The starting design was a 78-residue minibinder that laid two helices across its target, a polymerase beta nucleotidyltransferase domain-containing protein from Candidatus Liptonbacteria.

Target sequence: MKLENYQADKLKKEVLRIISKHLDLRDCKVFFFGSRINGKAEEGSDIDIGLEGDKSVSLATLAKINEEFEELPIFYKIQAVDFFGADDRFKIVAKEKVEFLN

Starting binder sequence: QSELEELLEAAKELYPKFERQLKDVEREIAEVKASGGDEDSEKEYKELKRMKKNLLRTIRSMNRYIEFLEREIKEENQ

This is the structural model for those sequences.
Amino acid sequence: MKLENYQADKLKKEVLRIISKHLDLRDCKVFFFGSRINGKAEEGSDIDIGLEGDKSVSLATLAKINEEFEELPIFYKIQAVDFFGADDRFKIVAKEKVEFLN
Amino acid sequence: QSELEELLEAAKELYPKFERQLKDVEREIAEVKASGGDEDSEKEYKELKRMKKNLLRTIRSMNRYIEFLEREIKEENQ
């Protein structure tokens, strides 16, 4: 994924650090999704993070995670979305349309 | 089914669940407003408003993703 004015590896580490405060990363896949993966996003658009684990993430927990993302010193708005309930499709899907962080 | 179609199906399967969650949160907000006036009700109201804000952004993100996937599938089939 390409980002204006920020290194993708640093962003991945910060995203995982924040999520790990609230979720067990051994049980949850974390991935970038949306138009930024193929470089087609408008400049300044949101960064979308997908979560897919073995149980749903509560709305309160998601709100806390997204609030912590807003505190990051970056120009992008980051939003985590819980994909629980879409079954195991993301465990086997090829990576051109999503980018796994873990 | 292609990988794009699998992703699209997954996104479309999840979307109604987010809409139901939004309706539930909106109902809870109305109930707290009807019975509120103390400190505990105010705290609950703020928490519910945060959850509503997050759900609205989630729905927007999923709509953009679904549109993106539909466009990619159309291009792949051309």

On binder helix 1, Leu7, Ala10 and Leu14 covered a hydrophobic target patch that included Phe83, Phe90 and Val93. Helix 2 ran from the target's Leu59, past Gln79 and the acidic Asp46 and Asp48, to Phe33 and Lys40. All structures and binding effects described here, however believable, were computed rather than measured.

The first step, p.Tyr65Trp on helix 2, greatly increased predicted affinity. Tyrosine had rested against the target's Phe33 and Gly34, and tryptophan kept both while reaching Ile37, so the larger ring probably filled this hydrophobic site better. Hydrogen bonds also appeared from binder Lys17 to the target's Asp82 backbone and from binder Glu72 to target Asn38. This variant became the incumbent, the best design so far and the basis for further mutations.

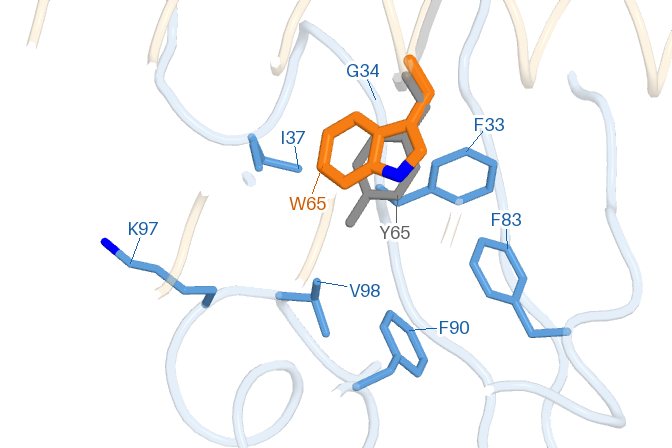
Mutation p.Tyr65Trp, with the old side chain gray, the new one orange, and target residues including Phe33, Gly34 and Ile37 blue. Each close-up shows one of several predicted models, with close polar atoms joined by dashes; the text counts only contacts that most of the models share.

With p.Glu3Lys, near the start of helix 1, predicted binding was essentially unchanged. The charge reversal exchanged a salt bridge to target Lys97 for one to Glu96 and preserved packing against Val93. The trade seemed even, and the incumbent stayed.

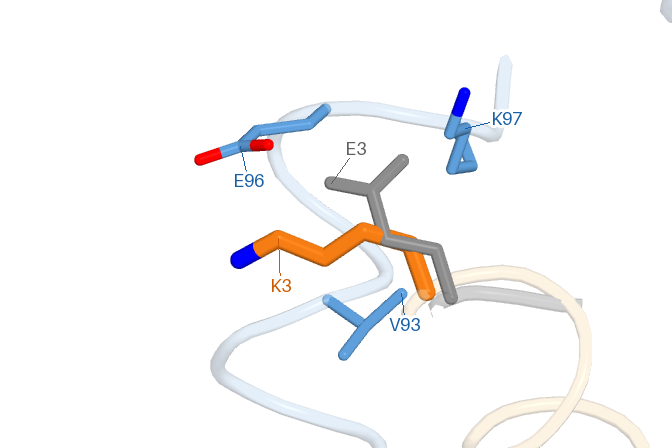
Mutation p.Glu3Lys beside target Val93, Glu96 and Lys97.

The helix 1 variant p.Lys17Ala was predicted to bind far more weakly and was dropped. Lysine had formed a salt bridge with target Asp82 and hydrogen bonds to the backbone of Asp82 and Phe84. Alanine, short and uncharged, made no lasting contact, and binder Glu72 also lost its links to target Asn38 and Lys40.

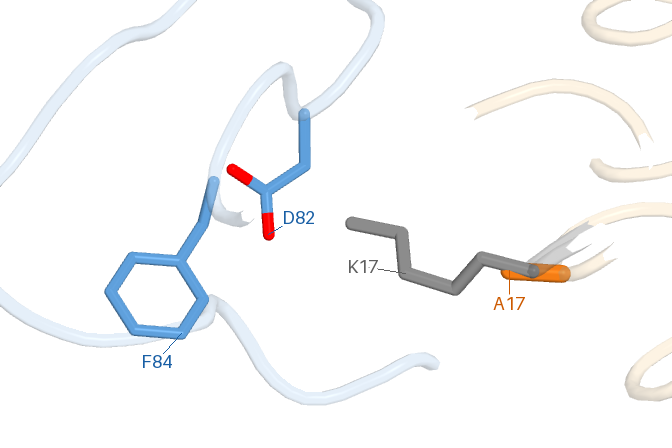
Mutation p.Lys17Ala with target Asp82 and Phe84.

At the same position, p.Lys17Arg left predicted affinity about level, so lysine remained. Arginine retained only the hydrogen bond to the target's Phe84 backbone. Taken with alanine, this suggested that a long, positive hydrogen-bond donor mattered more than the particular salt bridge to target Asp82.

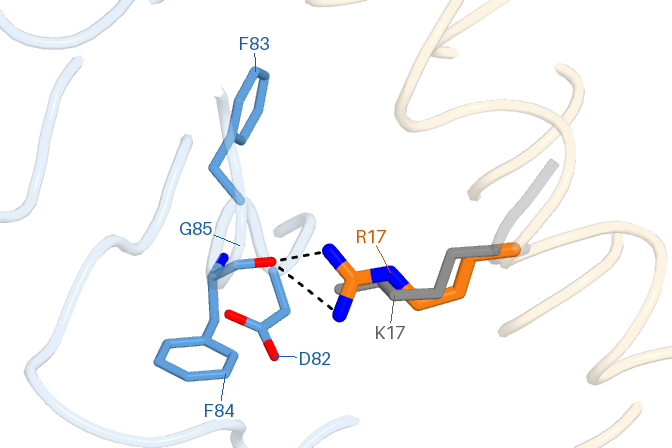
Mutation p.Lys17Arg along target Asp82, Phe83, Phe84 and Gly85.

Predicted binding was reduced by p.Glu13Met on helix 1, which was discarded. Glutamate had only grazed the target's Asp87, and methionine found no stable partner. Binder Trp65 and Phe68 lost touch with target Ile37, but the local contacts did not explain the decline.

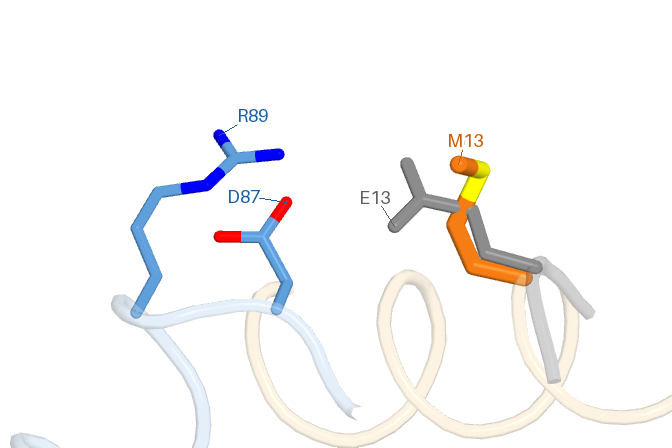
Mutation p.Glu13Met near target Asp87 and Arg89.

Next came p.Leu14Arg, and predicted affinity decreased sharply. Leucine had pressed against target Phe83 from the middle of helix 1, whereas the arginine variant could not be placed reliably on the target. Burying a charge against an aromatic surface was probably too costly, and leucine was kept.

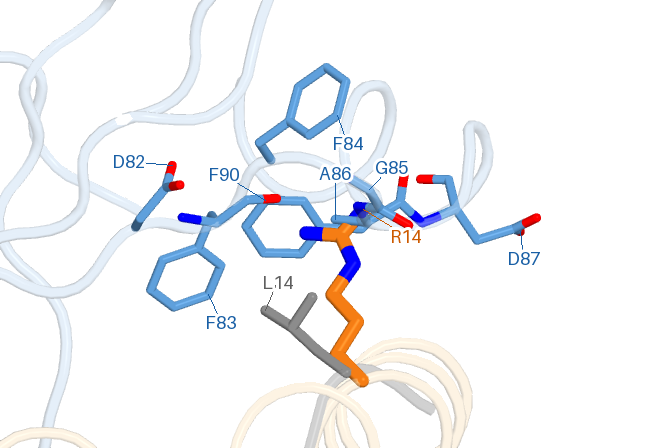
Mutation p.Leu14Arg, overlaid on the earlier design's pose, among target Phe83, Gly85, Ala86 and Phe90.

Two helical turns away, p.Leu7Lys also greatly reduced predicted binding and was rejected. Leucine had nestled among the target's Phe90, Val93 and Lys97; with lysine, no dependable binding arrangement emerged. A positive charge likely suited neither the nonpolar patch nor the neighbouring target lysine.

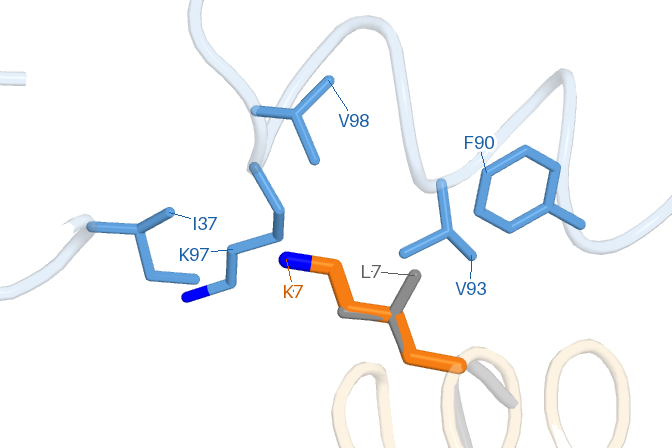
Mutation p.Leu7Lys, superimposed on the earlier design's pose, with target Phe90, Val93 and Lys97.

The design carrying p.Glu6Ile on helix 1 was predicted to bind more tightly and became the incumbent. Glutamate had paired with target Arg89 and touched Val93. Isoleucine packed against both, while binder Gln1 gained a hydrogen bond to that arginine. Added nonpolar contact may have outweighed the lost salt bridge and the polar contacts given up by binder Lys17 and Glu72.

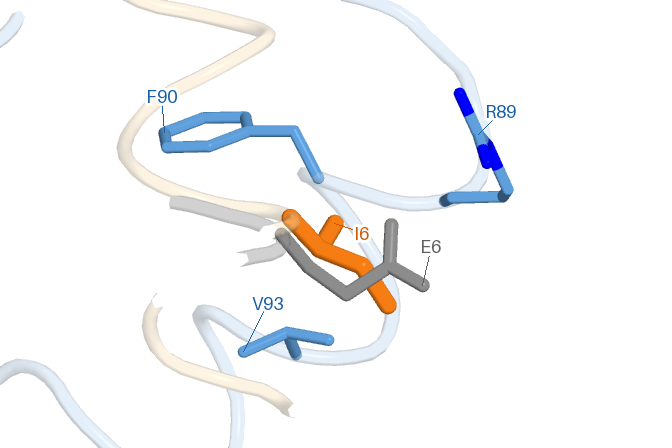
Mutation p.Glu6Ile beside target Arg89, Phe90 and Val93.

Farther along helix 1, p.Gln21Met caused a large decrease in predicted affinity and was not kept. Glutamine had lain against target Leu59, which methionine hardly reached. Binder Asn54 lost a hydrogen bond to target Gln79 and binder Trp65 left target Ile37, so the disturbance may have spread across the interface.

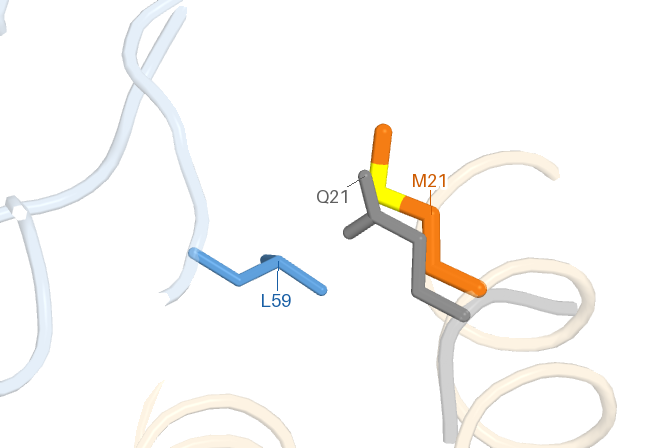
Mutation p.Gln21Met next to target Leu59.

When p.Glu3Lys recurred, now alongside binder Ile6, predicted binding was again unchanged. The salt bridge moved from target Lys97 to Glu96 as before. Although this removed a close approach of negative charges, the incumbent held.

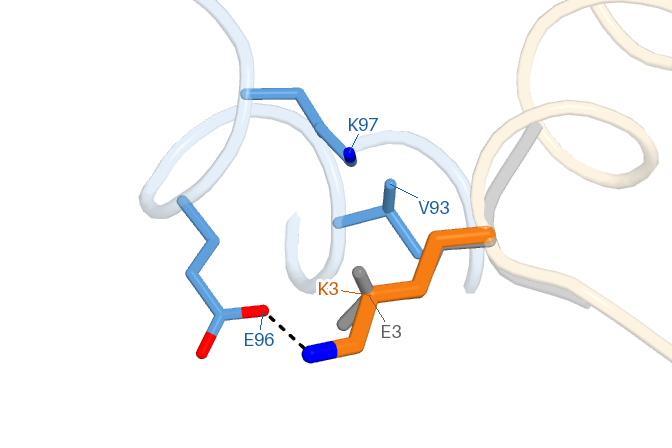
Mutation p.Glu3Lys with target Val93, Glu96 and Lys97.

The next step combined p.Glu3Lys with p.Met51Glu and p.Asn54Val on helix 2, and predicted affinity increased. Binder Lys3 again paired with target Glu96. Binder Glu51 kept methionine's contact with target Leu59 but not Ala60. Binder Val54 gave up asparagine's hydrogen bonds to target Asn66 and Gln79, stayed against Ala63 and added Leu62. Elsewhere, binder Leu4 met target Lys97 and binder Ser61 bonded to target Gln79, while binder Phe18 and Gln21 lost their packing.

Better hydrophobic contact was one possible explanation, but no single mutation could be credited: the lysine alone had made no clear difference, and the other two were never separated. All three passed into the new incumbent.

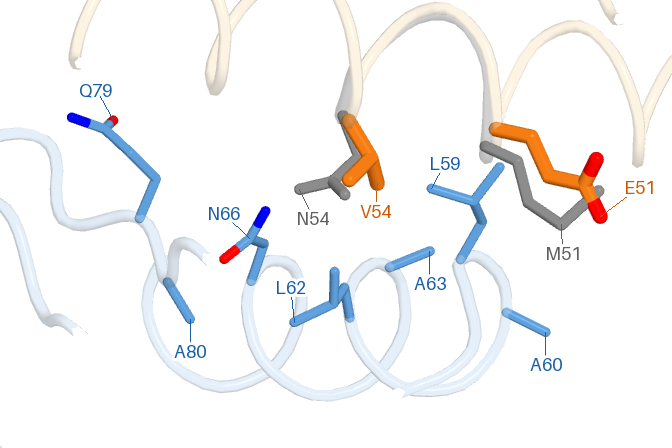
Mutations p.Asn54Val and p.Met51Glu, with target residues including Leu59, Leu62, Ala63, Asn66 and Gln79.

Together, p.Glu47Gln, p.Glu51Asp and p.Ser61Arg on helix 2 reduced predicted binding, and none was retained. Binder position 47 still skimmed target Ala60, and position 51 still met target Leu59. Arginine replaced serine's hydrogen bonds to target Asp48 and Gln79 with packing, salt bridges to Asp46 and Asp48, and a bond to the Ile47 backbone. However, binder Lys53 lost its salt bridge to target Glu70, and binder Arg57 its bond to the target's Ile78 backbone. The bulkier residue may have displaced its neighbours, though its effect was not isolated.

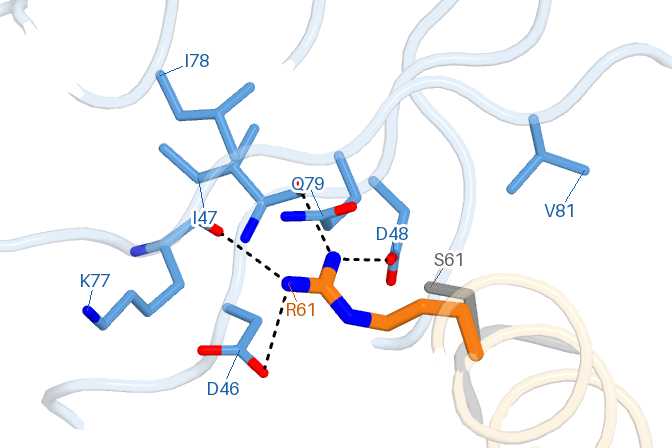
Mutation p.Ser61Arg among target Asp46, Ile47, Asp48 and Gln79.

Predicted affinity held steady with p.Glu28Gln on helix 1. Neither side chain engaged the target consistently, so removing the charge apparently mattered little, and the incumbent stood.

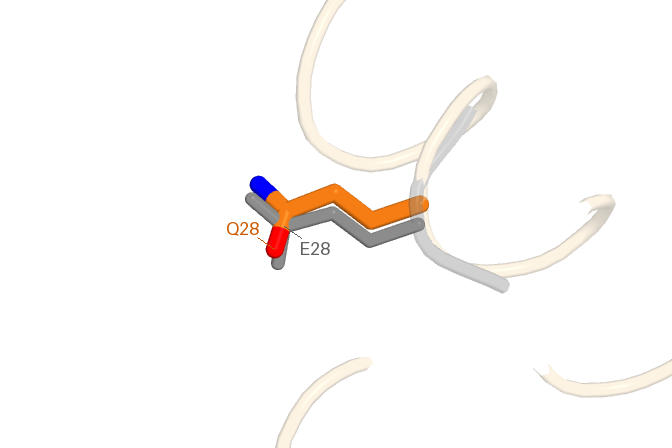
Mutation p.Glu28Gln, with no target residue near enough to draw.

The helix 2 combination of p.Lys46Arg, p.Ser61Ala and p.Lys74Ala was predicted to bind about as tightly as the incumbent and was not adopted. Binder positions 46 and 74 had no lasting target contact before or after. Binder Ala61 rested against target Asp48 without serine's hydrogen bonds, suggesting that those bonds were dispensable in this setting.

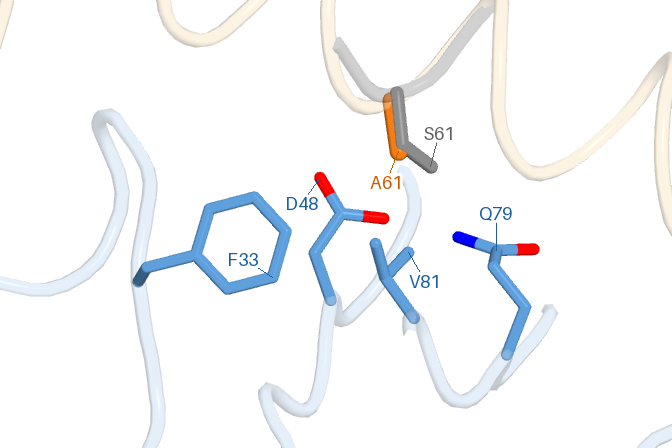
Mutation p.Ser61Ala with target Phe33, Asp48, Gln79 and Val81.

Back on helix 1, p.Leu4Asn made no appreciable difference to predicted binding, and leucine stayed. It had leaned on target Lys97, which asparagine merely brushed, but binder Lys3 picked up that contact and may have compensated.

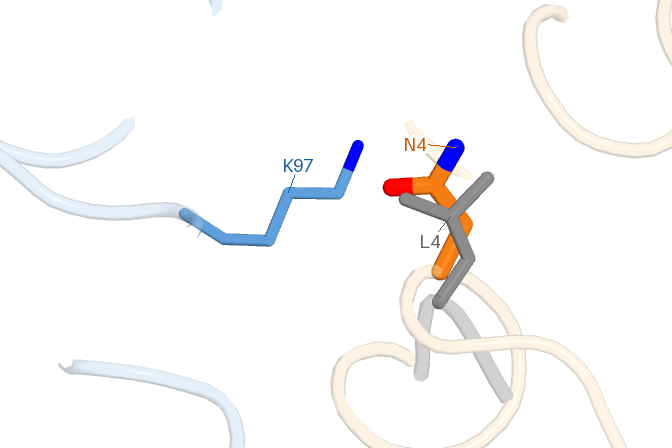
Mutation p.Leu4Asn beside target Lys97.

After p.Arg60Ala on helix 2, predicted affinity was much the same, so the incumbent remained. Shortening the side chain removed a salt bridge to target Asp46. That pairing was perhaps redundant, since binder Arg64 engaged the same aspartate.

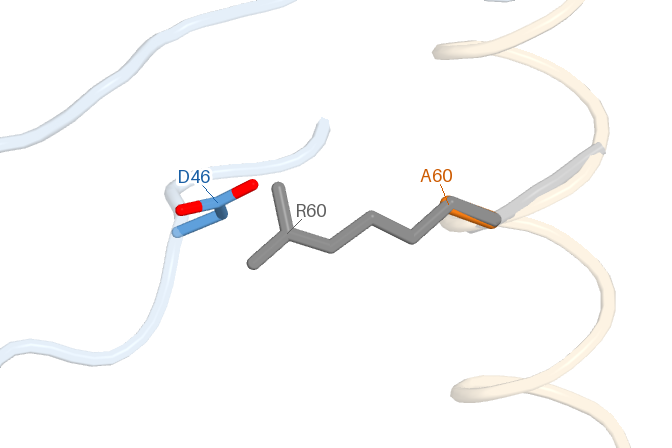
Mutation p.Arg60Ala near target Asp46.

Mutation p.Asn63Ala, also on helix 2, left predicted binding unchanged and was not carried forward. Neither residue held a contact with the target. Nearby, binder Met62 gained packing against target Phe33 while binder Arg64 lost its salt bridge to target Asp48, with no evident net effect.

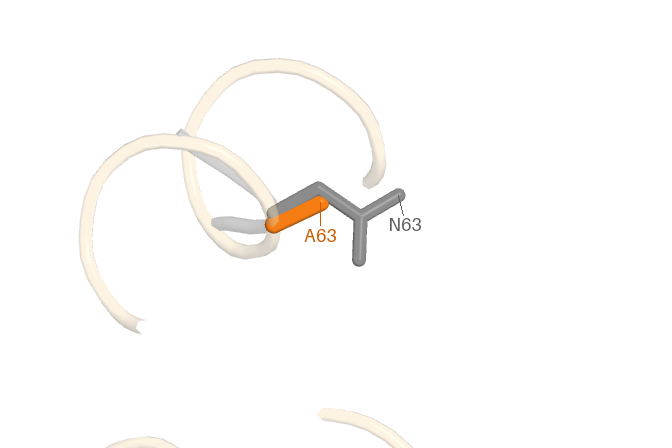
Mutation p.Asn63Ala, with no target residue within drawing distance.

The best design overall carried p.Glu3Lys, p.Glu6Ile, p.Met51Glu, p.Asn54Val and p.Tyr65Trp. It was predicted to bind far more tightly than the starting design, through a confidently modelled interface.

Final binder sequence: QSKLEILLEAAKELYPKFERQLKDVEREIAEVKASGGDEDSEKEYKELKREKKVLLRTIRSMNRWIEFLEREIKEENQ

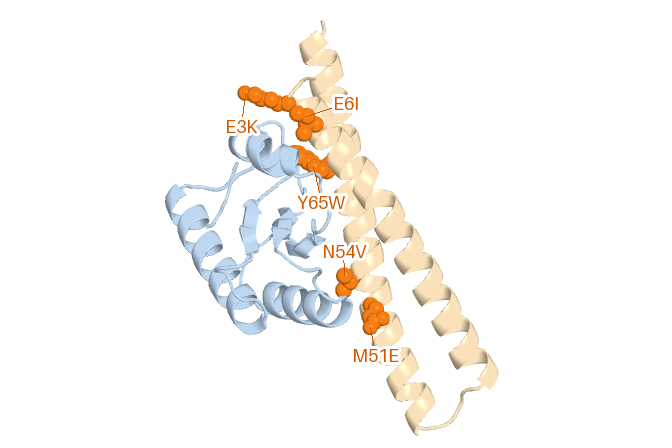
The whole final complex, with the target pale blue, the binder pale orange, and side chains that differ from the start as orange spheres.

Against this target, the predictions favored hydrophobic anchors on both binder helices: tryptophan at 65 against target Phe33 and Gly34, leucines at 7 and 14 over target Phe90 and Phe83, and isoleucine at 6 beside target Arg89 and Val93. They also favored lysine or arginine at binder position 17, reaching the target's Phe84 backbone. Binder Val54 was supported only together with Lys3 and Glu51, and a small residue appeared sufficient at 61, while positions 3, 4, 28, 60 and 63 tolerated the single mutations tried.

The predictions argued against positive charges at binder positions 7 and 14, alanine at 17, methionine at 13 or 21, and the combination of Gln47, Asp51 and Arg61. On the whole, they rewarded covering the target's nonpolar surfaces more than adding or exchanging salt bridges.